The target is a DUF4115 domain-containing protein from a Planctomycetota bacterium, and the sequence shown may be a single domain of it.

Target sequence: MTPSLDPPIRAPSTVMEGGTLVVETAAGVKEVTIAIPGGGTRRVRVSNGRAEFLLPPGVRGGTPIFVGDGTKPVPFTTTVMVVGSP

Its site combines strand residues, including Thr33, Ala35, Phe66 and Thr77, with a loop running from Gly70 to Pro75. An 89-residue minibinder meets this surface mainly through its second helix.

Starting binder: SNYYVRVRTRLKGSGEVDHLQIDVVEEARGVVVFRVSMPMLLERVQRELRRVERKIEAPGVSRNRKIALMQAKFILEWTIESLEEEMRQ

In silico complex, binder last:
Amino acid sequence: MTPSLDPPIRAPSTVMEGGTLVVETAAGVKEVTIAIPGGGTRRVRVSNGRAEFLLPPGVRGGTPIFVGDGTKPVPFTTTVMVVGSP
Amino acid sequence: SNYYVRVRTRLKGSGEVDHLQIDVVEEARGVVVFRVSMPMLLERVQRELRRVERKIEAPGVSRNRKIALMQAKFILEWTIESLEEEMRQ
């Protein structure tokens, strides 16, 4: 795994339905926010440069998930697409 | 001089959200000046959120643009909450 040079958070471009989203963070990021359309926003603690979030039931393939680094007032964000299970 | 806040969602060439651009503009010259009161900034960000929400619901918006607009909505909601917290201090 090659470390990224720049963003405060890094996440895979996709995650499977029912899967666990793993977000990697730069030093100093203590918490990430995860927003699911229609499902509200969740805060996930960072431990050892990682945050793990199990997708709730009902989050189907084609759903975008937005991950933010918690910077105020404007966060850095990235998008993870949910893909359907086989 | 009269000044106004211009808040716009800026996209990458891919269509993904790149950043939220916040300008304070001198009205007479159209020159961007960074200085704004918190209530005026909050009002402008709230206006941009309403604009983005309308665009998400517009007929004919492509899937990729809709996803980018939803990302912008997420950013704007976070920004509003952050500014409201600042004002409560």

All structures and binding effects here come from computation, not experiment. Each step makes replacements in the binder and compares the result with the baseline, the best design so far.

## Step 1: Ser82→Asn

The Ser82→Asn variant is predicted to associate less readily than the baseline. Asn82 keeps serine's packing against target Lys72 and Pro73 and adds a hydrogen bond to the Pro73 backbone. However, binder Glu85 loses its salt bridge to Lys72 and binder Ile75 leaves target Pro75, which may outweigh the gain.

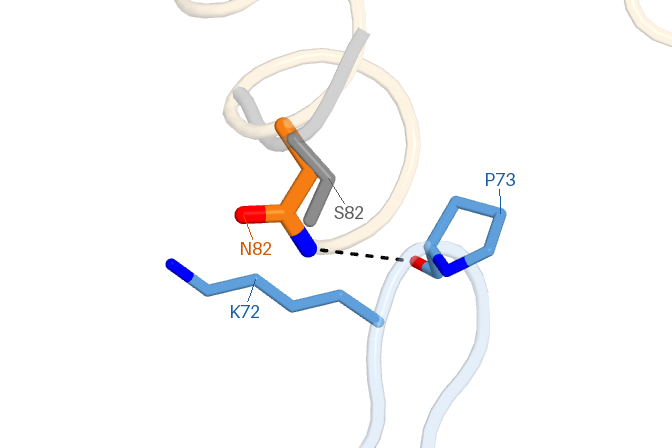
Ser82→Asn beside target Lys72 and Pro73, with the old side chain gray, the new one orange and target residues blue. Dashes in these pictures mark polar contacts in a single prediction; a bond that most other predictions lack is treated as absent in the text.

## Step 2: Ile75→Phe

Between the baseline and Ile75→Phe, the better predicted binder is the baseline. Isoleucine, on the second helix, touches target Pro75 and Thr77, while phenylalanine retains only Pro75. Despite new contacts near the binder's N-terminus, the ring seems to fit poorly.

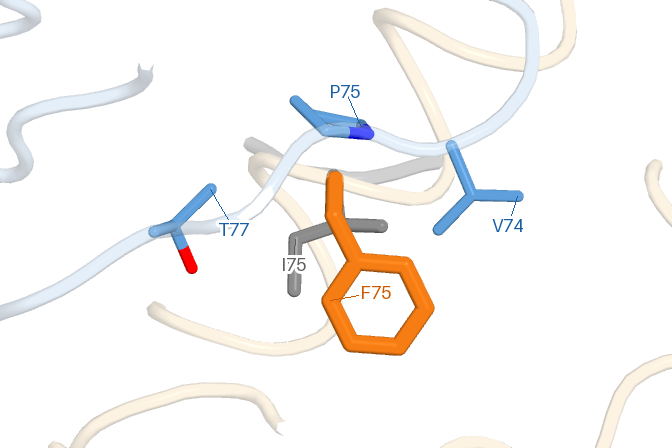
Ile75→Phe with target Val74, Pro75 and Thr77.

## Step 3: Glu81→Arg

Glu81→Arg brings essentially no change in predicted binding. Neither side chain makes steady target contact, which may explain why this helix position tolerates a charge reversal. The baseline stands.

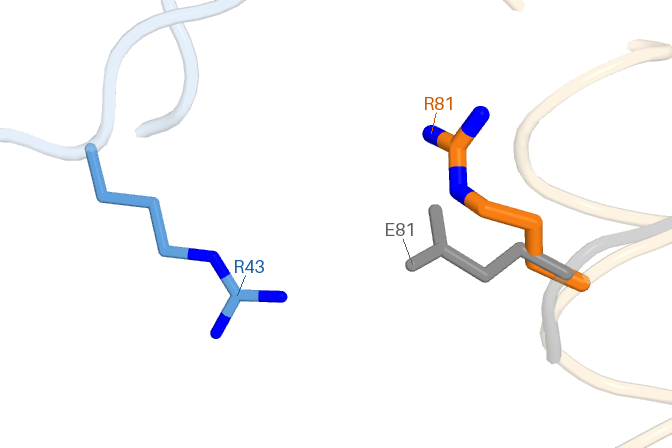
Glu81→Arg near target Arg43.

## Step 4: Ile75→Tyr

For predicted binding, Ile75→Tyr is highly detrimental. The variant has no reliable pose from which to read contacts. Together with phenylalanine, it suggests that the space by target Pro75 and Thr77 suits a branched aliphatic side chain better than a ring.

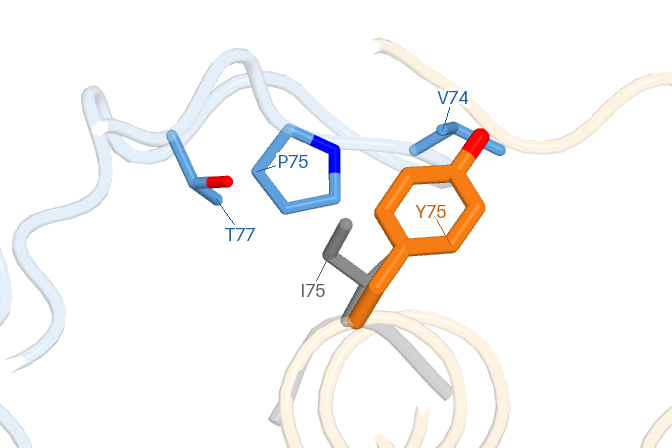
Ile75→Tyr laid onto the earlier pose, with target Val74, Pro75 and Thr77.

## Step 5: Glu85→Asp

Glu85→Asp leaves computed binding about as it is. The shorter aspartate only grazes target Lys72, where glutamate forms a salt bridge, so that pairing seems to contribute little. The baseline keeps glutamate.

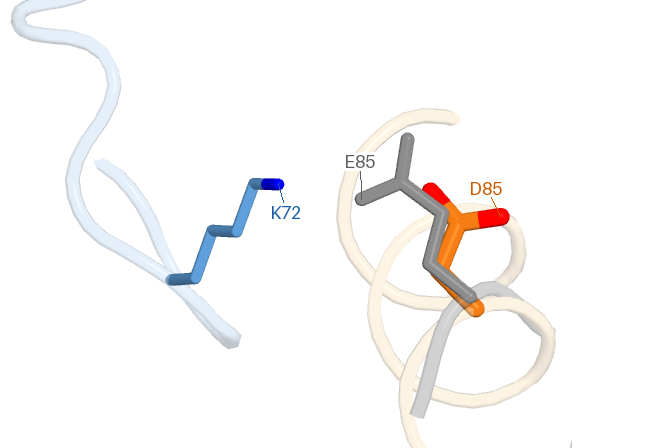
Glu85→Asp beside target Lys72.

## Step 6: Met70→Asn + Glu81→Leu

In this model, Met70→Asn + Glu81→Leu appears to leave the binder worse at binding. Methionine lies against target Pro37, Pro64 and Phe66, and the shorter, polar asparagine loses Pro64. Binder position 81 still makes no steady contact. The lost hydrophobic packing is the likelier cause, though the pair is not separated.

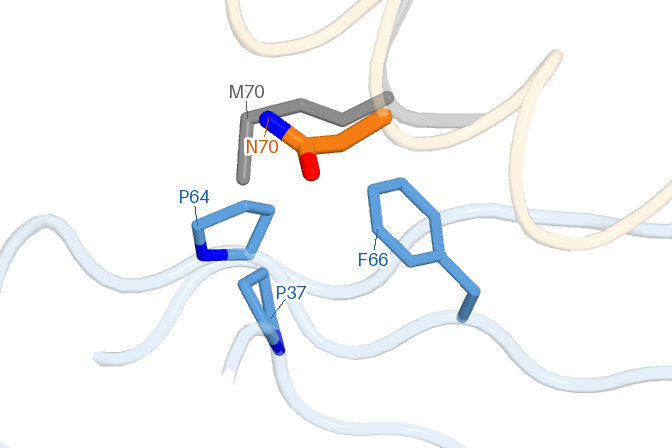
Met70→Asn with target Pro37, Pro64 and Phe66.

## Step 7: Glu43→Ser + Ser82→Thr

With Glu43→Ser + Ser82→Thr, the binder is predicted to associate far more readily, and this variant becomes the baseline. Binder position 43, in the first helix, has no steady target contact either way. Thr82 meets target Lys72 and Pro73 as serine does, and binder Met40 now reaches Pro73. Threonine's extra methyl may improve the fit, but neither replacement can be credited alone.

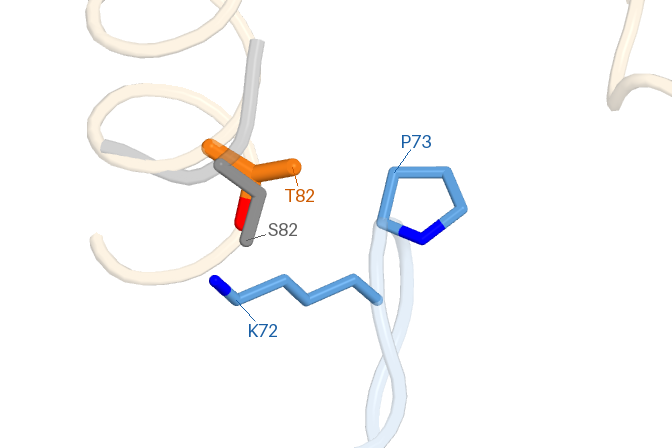
Ser82→Thr beside target Lys72 and Pro73.

## Step 8: Glu57→Gly

Against Glu57→Gly, the baseline is by far the better predicted binder. Neither residue steadily touches the target, although binder Trp78 loses its packing on target Lys72. Glycine favors helices poorly, so it may loosen the first helix and disturb the interface indirectly.

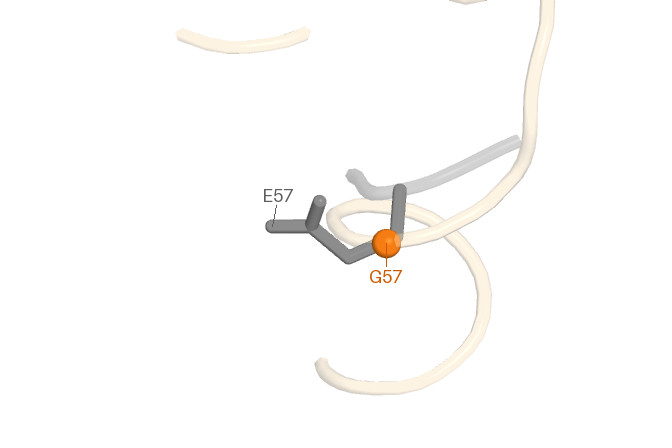
Glu57→Gly, with no target residue close enough to draw.

## Step 9: Glu57→Gly + Trp78→Gln

Glu57→Gly + Trp78→Gln is a large predicted regression. Tryptophan covers target Arg43, Gly70, Lys72 and Pro75 and hydrogen-bonds to the Thr71 backbone, whereas glutamine keeps only Pro75. Since Gly57 is already very costly alone, glutamine's share is unclear.

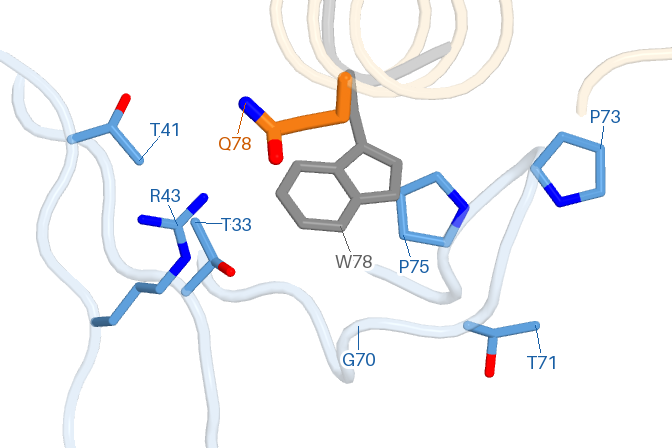
Trp78→Gln with target residues including Arg43, Gly70, Thr71 and Pro75.

## Step 10: Thr79→Gln

Thr79→Gln is strongly detrimental to modelled binding. Threonine, on the second helix, packs against target Pro73 and hydrogen-bonds to its backbone. Glutamine hardly reaches that residue, and binder Thr82 also loses it. The longer side chain probably cannot place its polar group so close to the helix.

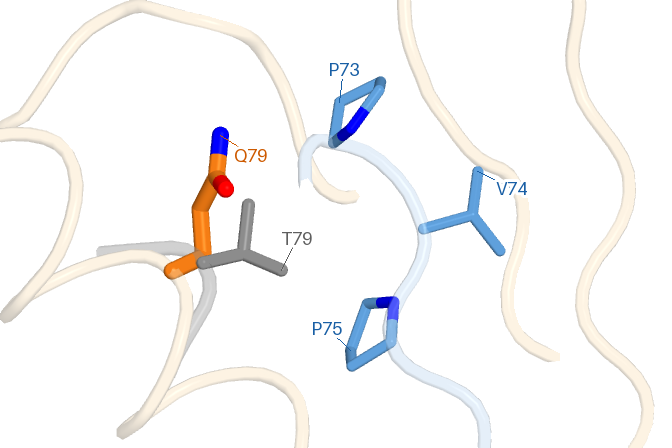
Thr79→Gln with target Pro73, Val74 and Pro75.

## Step 11: Met87→Ala

Met87→Ala greatly strengthens predicted binding and joins the baseline. Neither residue, near the end of the second helix, has a steady target contact. Binder Thr9 newly meets target Val74, perhaps through a shift in the binder's own packing, but the contacts do not explain so large a gain.

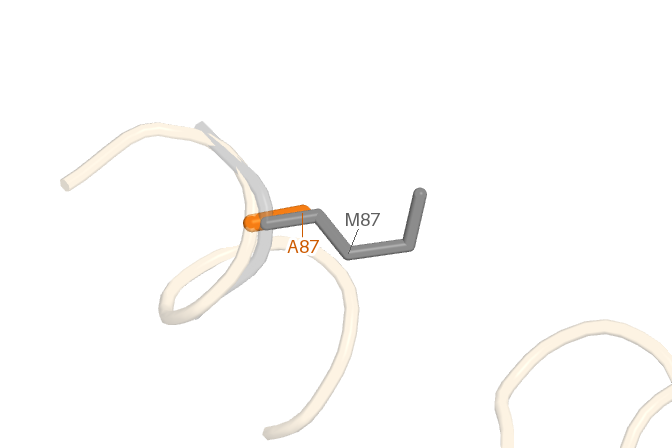
Met87→Ala, with no target residue close enough to draw.

## Step 12: Met40→Gln + Ile67→Val

In this model, Met40→Gln + Ile67→Val leaves a much poorer binder. Gln40, in a binder loop, gives up methionine's contact with target Pro73. Val67 keeps target Pro64 but trades Met81 for Phe66. Binder Thr9 and Val17 also leave the target loop, so thinner hydrophobic packing at either end of the site could be responsible.

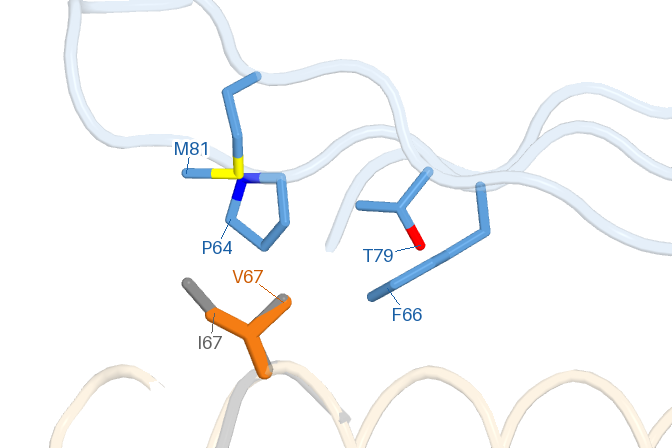
Ile67→Val with target Pro64, Phe66, Thr79 and Met81.

## Step 13: Arg63→Trp + Ile67→Trp

The Arg63→Trp + Ile67→Trp variant is expected to associate less readily than the baseline. Trp63 loses arginine's hydrogen bond to the target Gly62 backbone. Trp67 retains target Pro64 and Met81 and adds Thr79. The lost bond or the bulk of the rings may offset that broader contact.

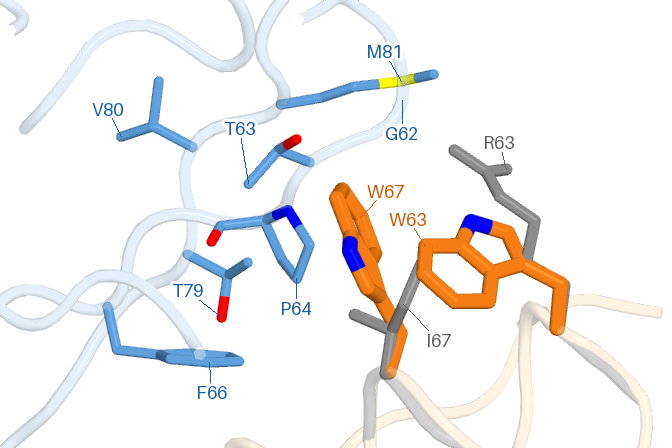
Arg63→Trp + Ile67→Trp with target residues including Gly62, Pro64, Thr79 and Met81.

## Step 14: Arg63→Met + Gln71→Tyr

Between the baseline and Arg63→Met + Gln71→Tyr, the prediction strongly favors the baseline. Met63 loses the bond to target Gly62. Glutamine rests on target Phe66 and hydrogen-bonds to Thr77 and Thr79, and tyrosine keeps all but the Thr79 bond. Both replacements remove a polar anchor, so either may contribute.

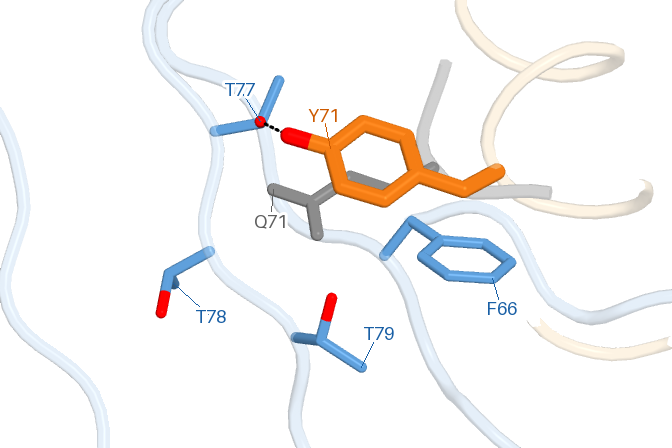
Gln71→Tyr with target Phe66, Thr77, Thr78 and Thr79.

## Step 15: Phe74→Val + Thr79→Asn

Phe74→Val + Thr79→Asn marks a steep decline in predicted binding. Phenylalanine spans target Thr33, Ala35, Phe66, Val67, Gly68 and Thr77, while valine reaches only Ala35 and Phe66. Asn79 preserves the hydrogen bond to target Pro73, making the missing ring the more plausible, though unproven, cause.

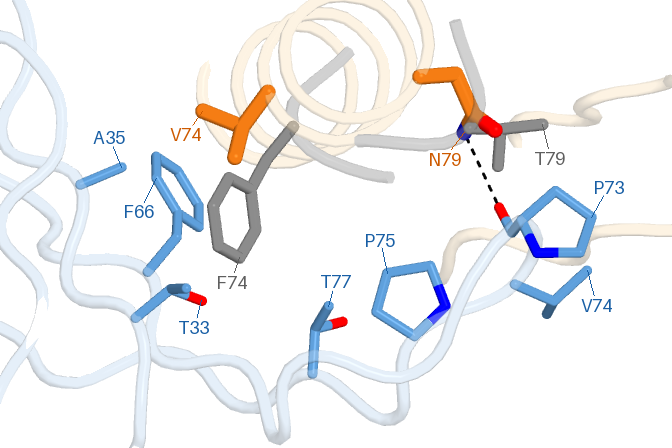
Phe74→Val + Thr79→Asn with target residues including Thr33, Ala35, Phe66, Pro73 and Thr77.

## Step 16: Glu85→Tyr

For computed binding, Glu85→Tyr is roughly neutral and is not kept. Tyrosine gives up the salt bridge to target Lys72, while binder Glu81 forms one with target Arg43. This may compensate, but the aspartate result also suggests that the original bridge is dispensable.

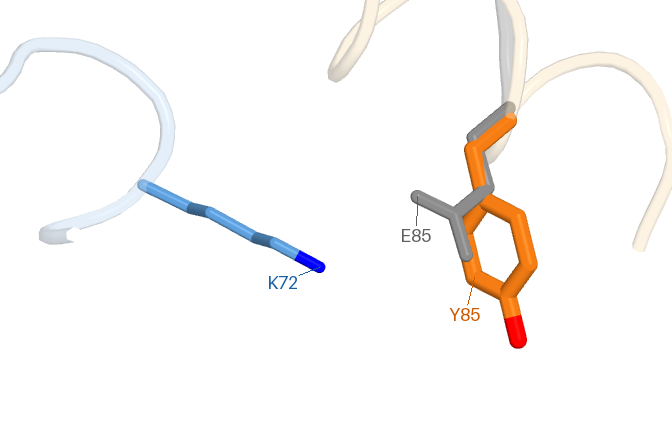
Glu85→Tyr near target Lys72.

## Step 17: Trp78→Val

Trp78→Val weakens predicted binding. Valine keeps only target Pro75, losing the packing on Arg43, Gly70 and Lys72 and the bond to Thr71. This isolated replacement suggests that the indole ring matters, offering both a broad surface and a hydrogen-bond donor.

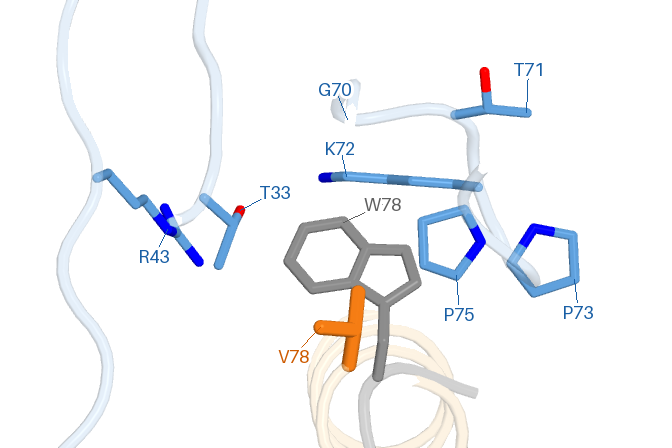
Trp78→Val with target residues including Arg43, Gly70, Thr71, Lys72 and Pro75.

## Step 18: Val17→Phe

In this model, Val17→Phe appears to leave the binder far worse at binding. Valine, in a binder loop, touches target Pro73, but phenylalanine makes no steady contact. Binder Thr9, Met40 and Trp78 also lose contacts with the target loop, suggesting that the ring disrupts the surrounding fit.

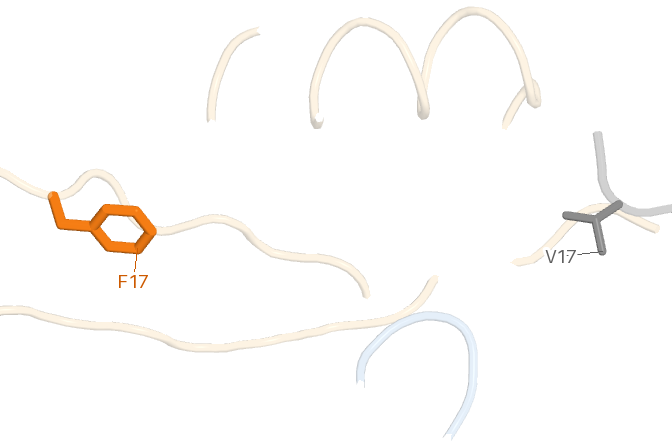
Val17→Phe, with the old binder laid onto the new pose and no target residue close enough to draw.

## Step 19: Leu20→Met + Met40→Ser

With Leu20→Met + Met40→Ser, predicted association falls far below the baseline's. Met20, on the binder's second strand, meets target Val74 as leucine does, but Ser40 loses target Pro73. This echoes Gln40 and points toward a need for hydrophobic reach, although position 40 is never changed alone.

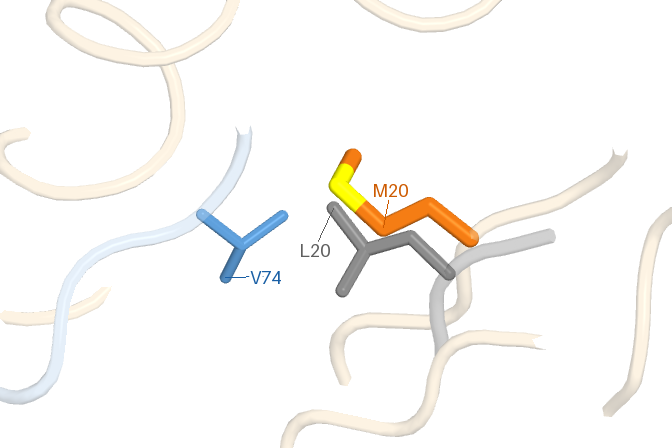
Leu20→Met beside target Val74.

## What the target wants

The best design carries Glu43→Ser + Ser82→Thr + Met87→Ala. It has a confidently modelled interface and is predicted to bind far better than the starting binder.

Final binder: SNYYVRVRTRLKGSGEVDHLQIDVVEEARGVVVFRVSMPMLLSRVQRELRRVERKIEAPGVSRNRKIALMQAKFILEWTIETLEEEARQ

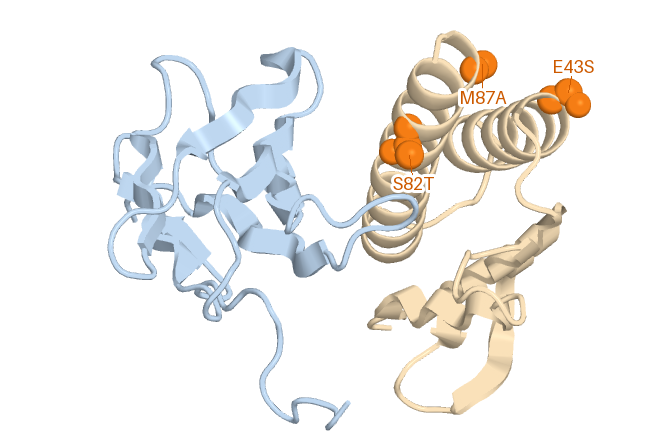
The final complex, with the target pale blue, the binder pale orange and side chains that differ from the start as orange spheres.

Against the target's strands, the predictions favor a helix presenting hydrophobic Ile67 and Met70, aromatic Phe74, and polar Arg63 and Gln71 for hydrogen bonds. This evidence comes from paired replacements, so individual roles remain inferred.

At the target's Gly70–Pro75 loop, single replacements support the binder's branched Ile75, large Trp78, short hydrogen-bonding Thr79 and compact Val17. Binder Thr9, Leu20, Met40 and Thr82 complete the packing around target Pro73 and Val74. Binder positions 81 and 85 appear tolerant, while alanine is favored over methionine at 87, away from the interface.

The predictions advise against aromatic rings at binder positions 17 and 75, glycine at 57, glutamine at 79, asparagine at 82 and a small side chain at 78. More tentatively, they also disfavor shrinking the binder's Phe74 or making its Met40 or Met70 polar.